Student: The target is a STAS domain-containing protein from Enterobacterales, and the sequence may be just one domain of it: MSDQLRWELKAEQLCLIGELERETLLPLWQQRELVMERVESIDVSALERVDSGGLALLVHLRQIAIRHGRKPRFTGINDKLNSLIALYNLQKIISSSD
The binder is a nanobody, numbered sequentially along the chain, and it starts as: QVQLQESGGGLVQPGGSLRLSCAASGTSVSFPWMGWYRQAPGKERELVASIFSDGITNYAESVEGRFTISRDNVKNTLYLQMNSLKPEDTAMYYCRDIVLGSWGQGTQVTVSS
Where do the two meet?

Tutor: Mostly on helices of the target, with some loop residues alongside. The site mixes nonpolar side chains (Leu55, Ala56, Val59, Leu90, Ile93) with Tyr88 and the more polar Arg22, Ser52, His60 and Gln63. From the binder, CDR1 brings Trp33, CDR2 brings Phe52, Ser53, Asp54 and Ile56, and CDR3 brings Ile98 and Val99. Framework Leu47 also lies against the target's Tyr88. Everything here, structures and outcomes alike, is computed from modelled complexes, not measured.

Student: The first variant changes Ser30 to Asp in CDR1 and Leu100 to Tyr in CDR3. What do the old residues do?

Tutor: Ser30 has no steady contact with the target, and Leu100 only grazes its Arg22. The variant comes out ahead in the prediction and becomes the incumbent. Asp30 now hydrogen-bonds to the target's Trp29, and Tyr100 lies firmly against Arg22. A likely reason is that the larger aromatic side chain offers Arg22 more surface, but the two mutations came together, so neither can claim the gain.

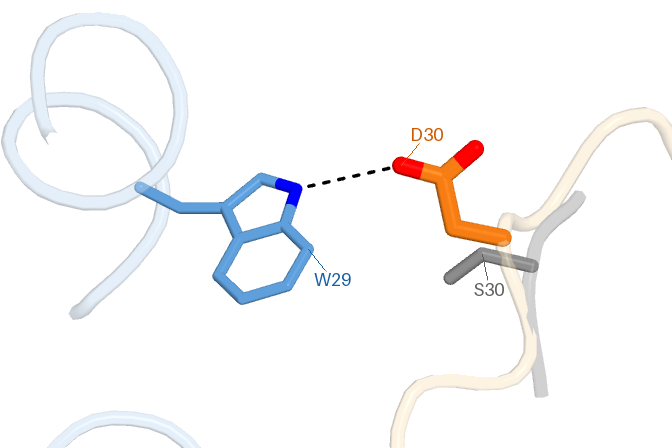
Ser30 to Asp beside the target's Trp29, with the old side chain in gray, the new one in orange and the target in blue. Here and below, any dashes link polar atoms that lie close in one sampled model; a bond that most other predictions lack is treated as absent in the text.

Student: Next, Asn58 to Glu, at the far end of CDR2. What is at stake there?

Tutor: Asn58's side chain hydrogen-bonds to the target's backbone at Tyr88 and Asn89, and it also packs against Asn89. With Glu, the variant falls far behind in the prediction, and the incumbent stays. The model can no longer settle on where the binder sits, so there are no new contacts to read. Glu is longer and negatively charged where a neutral amide fitted, which probably explains the loss. This mutation was made alone, so the result belongs to it.

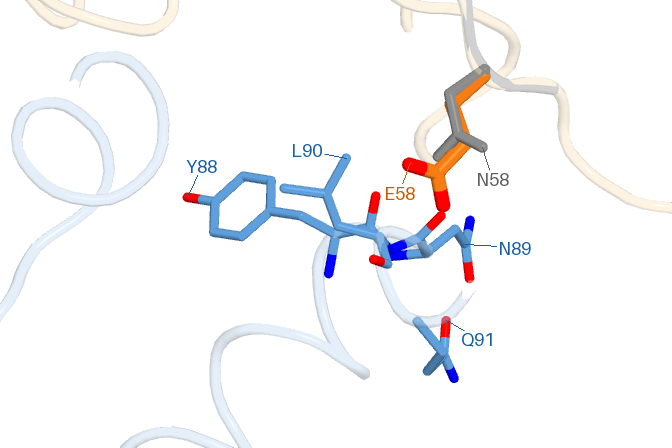
Asn58 to Glu, laid onto the earlier design's pose, near the target's Tyr88, Asn89, Leu90 and Gln91.

Student: Now two mutations: Ser53 to Asp in CDR2 and Ile98 to Ser in CDR3. What did the originals touch?

Tutor: Ser53 only brushes the target's His60. Ile98 does more: its backbone hydrogen-bonds to Ser52, and its side chain packs on Tyr88. Together the changes are expected to hurt badly, and the incumbent is kept. Again no reliable placement emerges. Ser98 is probably too small and polar to cover Tyr88 as Ile does, though Asp53's share of the damage can't be separated.

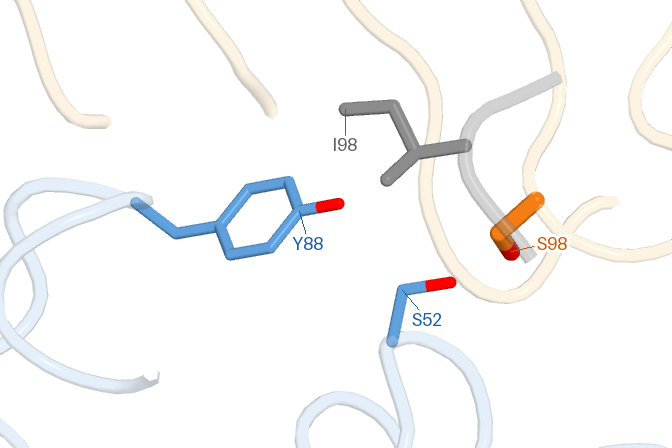
Ile98 to Ser, laid onto the earlier design's pose, near the target's Ser52 and Tyr88.

Student: What about Phe52 to Thr in CDR2, paired with Ile98 to Leu?

Tutor: Phe52 spreads over the target's Ala56, Val59, His60 and Leu90, while Ile98 has the same role as before. This variant also lands far behind in the prediction, so the incumbent holds. The binder's position becomes uncertain once more. Thr gives up a large aromatic surface over a mostly nonpolar patch, a plausible cause, but Leu98 changed at the same time.

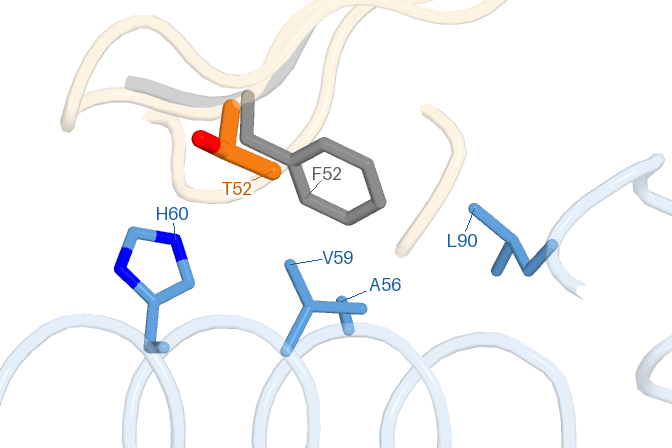
Phe52 to Thr beside the target's Ala56, Val59, His60 and Leu90.

Student: Then Ser53 to Gly and Asp54 to Glu, neighbours in CDR2. Asp54 sits on the target's His60 and Gln63, doesn't it?

Tutor: It does, and Ser53 still just brushes His60. The prediction puts this variant level with the incumbent, which is not replaced. Gly53 brushes His60 as Ser did, and Glu54 packs on the same two residues. Elsewhere, Val99 gains a backbone hydrogen bond to Ser52, while Phe52 loses its packing on His60. Glu keeps Asp's charge, which fits the lack of change.

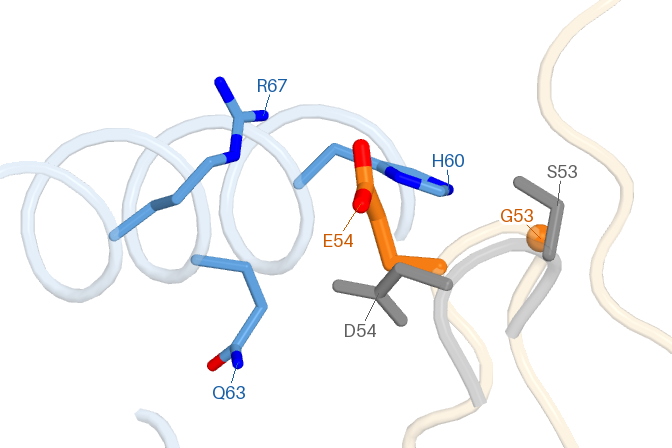
Ser53 to Gly and Asp54 to Glu near the target's His60, Gln63 and Arg67.

Student: Moving to CDR3: Val99 to Glu with Tyr100 to Arg. Could the charges matter next to Arg22?

Tutor: They could. In the incumbent, Val99's backbone hydrogen-bonds to the target's Arg22 and its side chain packs on Gly53, while Tyr100 packs on Arg22. The double change is expected to hurt a great deal, and the incumbent remains. Glu99 keeps the backbone bond but loses Gly53, and Arg100 hardly reaches Arg22. The whole binder shifts: Phe52 and Asp54 come off His60, and Asn58 loses its bond to Tyr88's backbone. Placing Arg100 near Arg22 sets like charges together, one probable contributor.

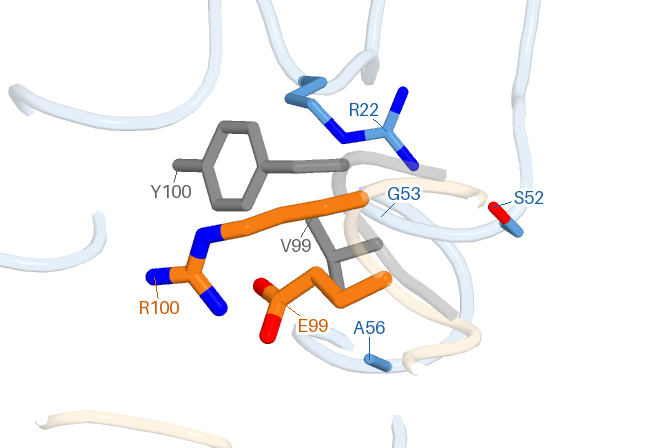
Val99 to Glu and Tyr100 to Arg near the target's Arg22, Ser52, Gly53 and Ala56.

Student: Suppose CDR3 stays nonpolar instead: Ile98 to Leu and Val99 to Leu.

Tutor: Ile98 starts with its bond to Ser52 and its packing on Tyr88, and Val99 with its bond to Arg22 and its packing on Gly53. The pair still comes out far behind in the prediction, leaving the incumbent in place. Leu98 reproduces Ile98's contacts. Leu99 packs on the target's Leu25 and Gly53 but loses the backbone bond to Arg22. Pro32 picks up His60, while Asn58 loses both its bond to Tyr88's backbone and its packing on Asn89. Leu99's extra bulk may be what disturbs the fit, though the variant doesn't isolate it.

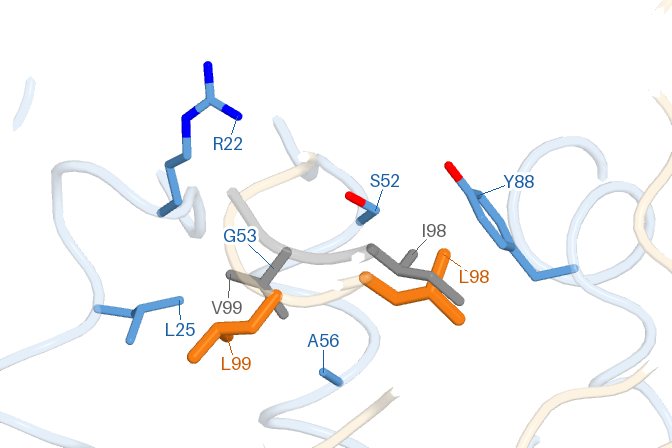
Ile98 to Leu and Val99 to Leu near the target's Arg22, Leu25, Ser52, Gly53, Ala56 and Tyr88.

Student: Back in CDR2, the next variant has Asp54 to Thr and Ile56 to Leu. What do those two hold?

Tutor: Asp54 packs on the target's His60 and Gln63, and Ile56 packs on Gln63. This one moves ahead in the prediction and is the new incumbent. Thr54 keeps both of Asp54's contacts without the charge, and Leu56 now packs on Ile93. Matching a nonpolar side chain to a nonpolar partner may help, but the credit is shared between the two mutations.

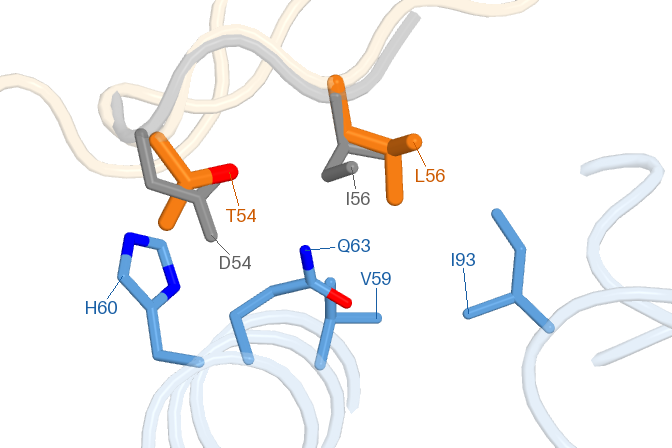
Asp54 to Thr and Ile56 to Leu near the target's Val59, His60, Gln63 and Ile93.

Student: With those in place, Asp30 becomes Phe and Leu56 becomes Gly. One side chain grows and the other vanishes.

Tutor: Asp30 by now only skims the target's Trp29, while Leu56 packs on Ile93. The variant falls behind in the prediction, plainly though not drastically, and the incumbent stands. Phe30 does pack on Trp29, but Gly56 touches nothing steadily. The likeliest reading is that the new aromatic contact doesn't make up for the lost nonpolar one.

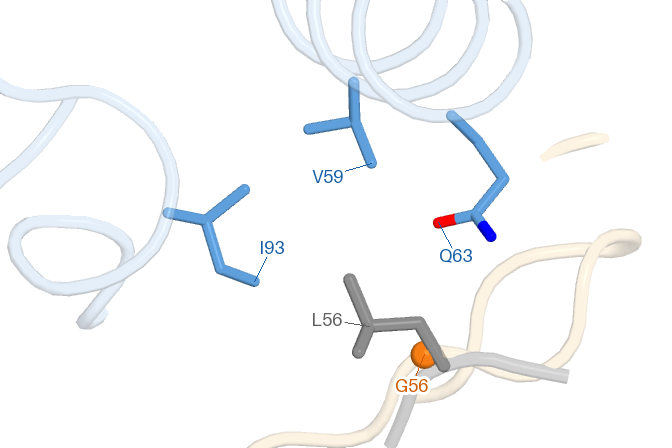
Leu56 to Gly near the target's Val59, Gln63 and Ile93.

Student: CDR3 again: Val99 to Lys and Tyr100 to Leu. What would these replace?

Tutor: Val99's backbone bond to Arg22 and packing on Gly53, plus Tyr100's packing on Arg22. Predicted binding drops sharply, and the incumbent is unchanged. Oddly, Lys99 keeps the backbone bond and packs on Leu25, Gly53 and Ala56, and the binder's Arg96 gains a hydrogen bond to Tyr88. Leu100, however, barely meets Arg22. Lys also brings a positive charge close to Arg22, which may count against it; the contact tally alone doesn't explain so large a fall.

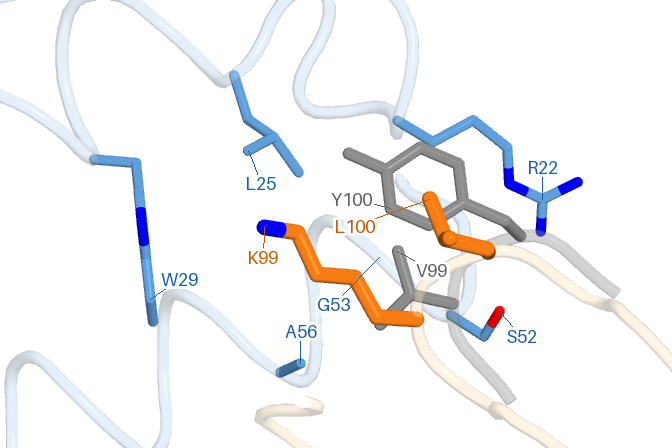
Val99 to Lys and Tyr100 to Leu near the target's Arg22, Leu25, Trp29, Ser52, Gly53 and Ala56.

Student: A single mutation now, Pro32 to Tyr in CDR1. What does Pro32 touch?

Tutor: It packs on the target's Trp29. Changing it is expected to help, and the variant takes over as incumbent. Tyr32 itself merely grazes His60. The visible gain is next door: the binder's Phe31 now packs on Leu25, Trp29 and Ala56. A nonpolar aromatic ring suits those neighbours, so the benefit probably comes indirectly, through Phe31.

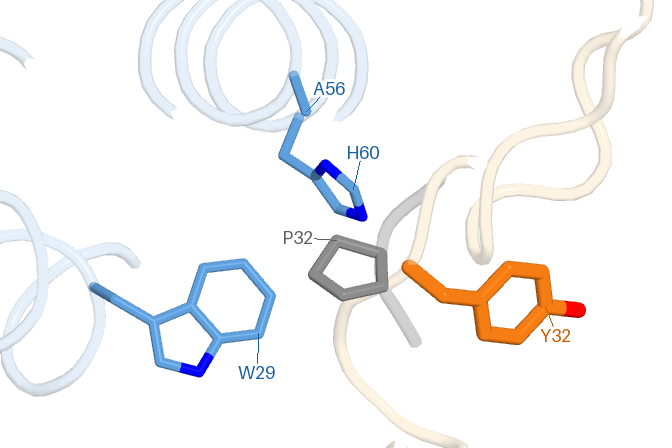
Pro32 to Tyr near the target's Trp29, Ala56 and His60.

Student: Then what if Phe31 becomes Tyr, together with Val99 to Tyr?

Tutor: Phe31 packs on the target's Leu25, Trp29, Ala56, Leu57 and His60. Val99's backbone bonds to Arg22 and Ser52, and its side chain sits on Gly53. The variant ends up far behind in the prediction, and the incumbent keeps its place. Tyr31 holds only Trp29 and His60. Tyr99 packs on Arg22 and Gly53 but loses the bond to Ser52. An added hydroxyl among nonpolar residues and a much bulkier side chain at 99 are both plausible causes, and they can't be told apart here.

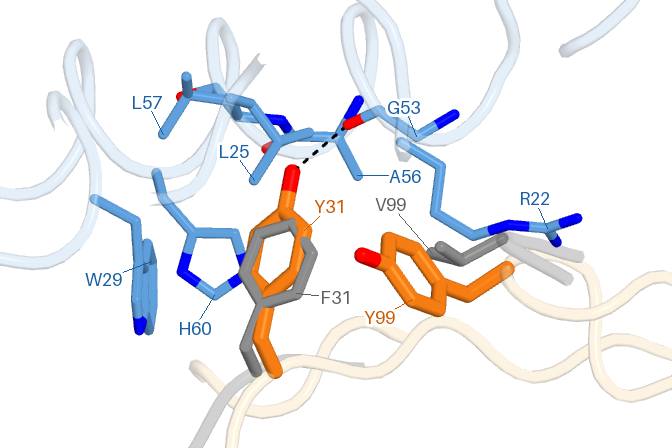
Phe31 to Tyr and Val99 to Tyr near the target's Arg22, Leu25, Trp29, Gly53, Ala56, Leu57 and His60.

Student: How about Tyr59 to Arg, just past Asn58?

Tutor: Tyr59 has no steady contact with the target. The prediction barely distinguishes this variant from the incumbent, which is retained. Arg59 makes no steady contact either, so it is unsurprising that size and charge matter little here.

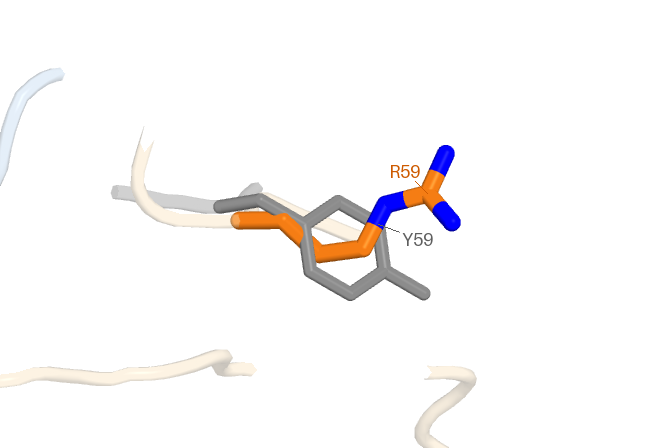
Tyr59 to Arg, with no target residue close enough to be drawn.

Student: And Arg96 to Lys, at the start of CDR3?

Tutor: Arg96 only just touches the target's Tyr88. Swapping it makes no real difference in the prediction, and the incumbent carries on. Lys96 loses even that faint touch. It keeps the positive charge, and there was little contact to lose.

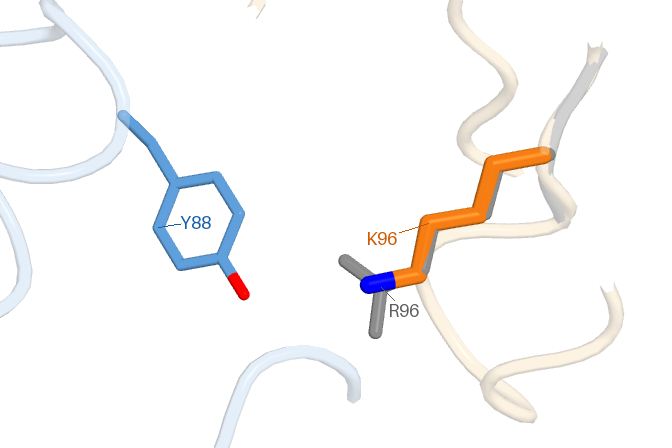
Arg96 to Lys near the target's Tyr88.

Student: Next, Phe52 to Ile and Ser53 to Tyr. Ile is at least nonpolar.

Tutor: Phe52 currently packs on the target's Ala56, Val59 and Leu90, and Ser53 hydrogen-bonds to His60. Even so, the pair is expected to hurt severely, and the incumbent is not displaced. The model loses confidence in how the binder docks. Ile is smaller than Phe and not aromatic, while Tyr is far bulkier than Ser; either could be responsible.

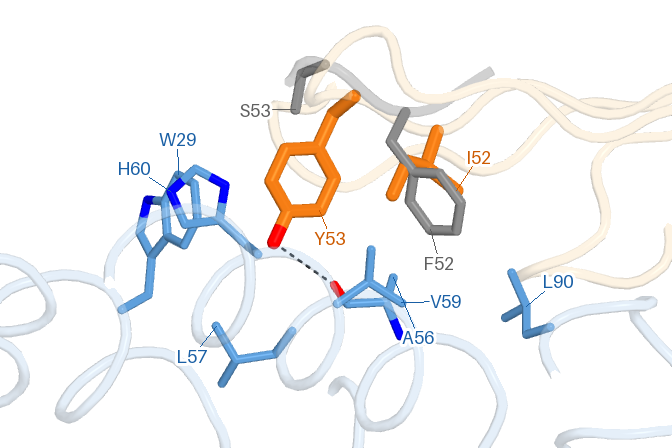
Phe52 to Ile and Ser53 to Tyr near the target's Trp29, Ala56, Leu57, Val59, His60 and Leu90.

Student: And Trp33 to Tyr in CDR1 with Asn58 to Leu in CDR2?

Tutor: Trp33 covers the target's Ser52, Leu55, Ala56, Tyr88 and Leu90, and Asn58 has its bonds to the backbone of Tyr88 and Asn89. The variant drops far behind in the prediction, so the incumbent survives. No dependable pose remains. Leu58 cannot form Asn's side-chain hydrogen bonds, and Tyr33 is smaller than Trp, so both probably cost something.

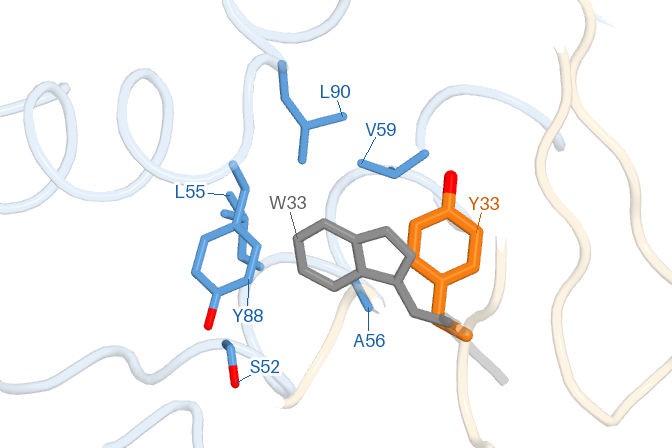
Trp33 to Tyr near the target's Ser52, Leu55, Ala56, Val59, Tyr88 and Leu90.

Student: That was the last variant. Which design is best overall?

Tutor: The incumbent carrying Asp30, Tyr32, Thr54, Leu56 and Tyr100, which is predicted to be far better than the start: QVQLQESGGGLVQPGGSLRLSCAASGTSVDFYWMGWYRQAPGKERELVASIFSTGLTNYAESVEGRFTISRDNVKNTLYLQMNSLKPEDTAMYYCRDIVYGSWGQGTQVTVSS

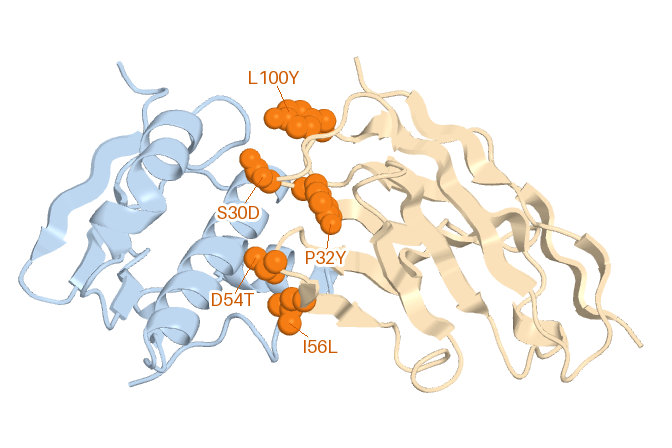
The whole final complex, with the target in pale blue, the binder in pale orange and the side chains that differ from the start as orange spheres.

Student: So what does this target want from a binder?

Tutor: The predictions favor large nonpolar or aromatic side chains over the helical patch: Trp33 and Phe52 at its centre, and Phe31 reaching Leu25, Trp29 and Leu57. Smaller or more polar replacements at these positions all fared badly, though always alongside a second mutation. Asn58 is the clearest polar need: Glu alone failed, and Leu failed in a pair.

In CDR3, the predictions favor keeping Ile98 against Tyr88 and compact Val99 beside Gly53. Glu, Lys, Leu and Tyr at 99 all lost heavily, each with a partner change. Tyr100 looks suited to Arg22, since Arg and Leu there came with losses, but position 99 changed both times.

Around the edge, Leu56 seems useful against Ile93, and Gly there is best avoided. Position 54 accepts Asp, Glu or Thr, with Thr arriving in a winning pair. Position 53 seems to want something small: Gly was tolerated, while Asp and Tyr appeared in failing pairs. Tyr32 helped by itself, apparently through Phe31. Asp30's own value stays unclear. Positions 59 and 96 tolerated the one change tried at each, so they look like poor places to seek predicted affinity.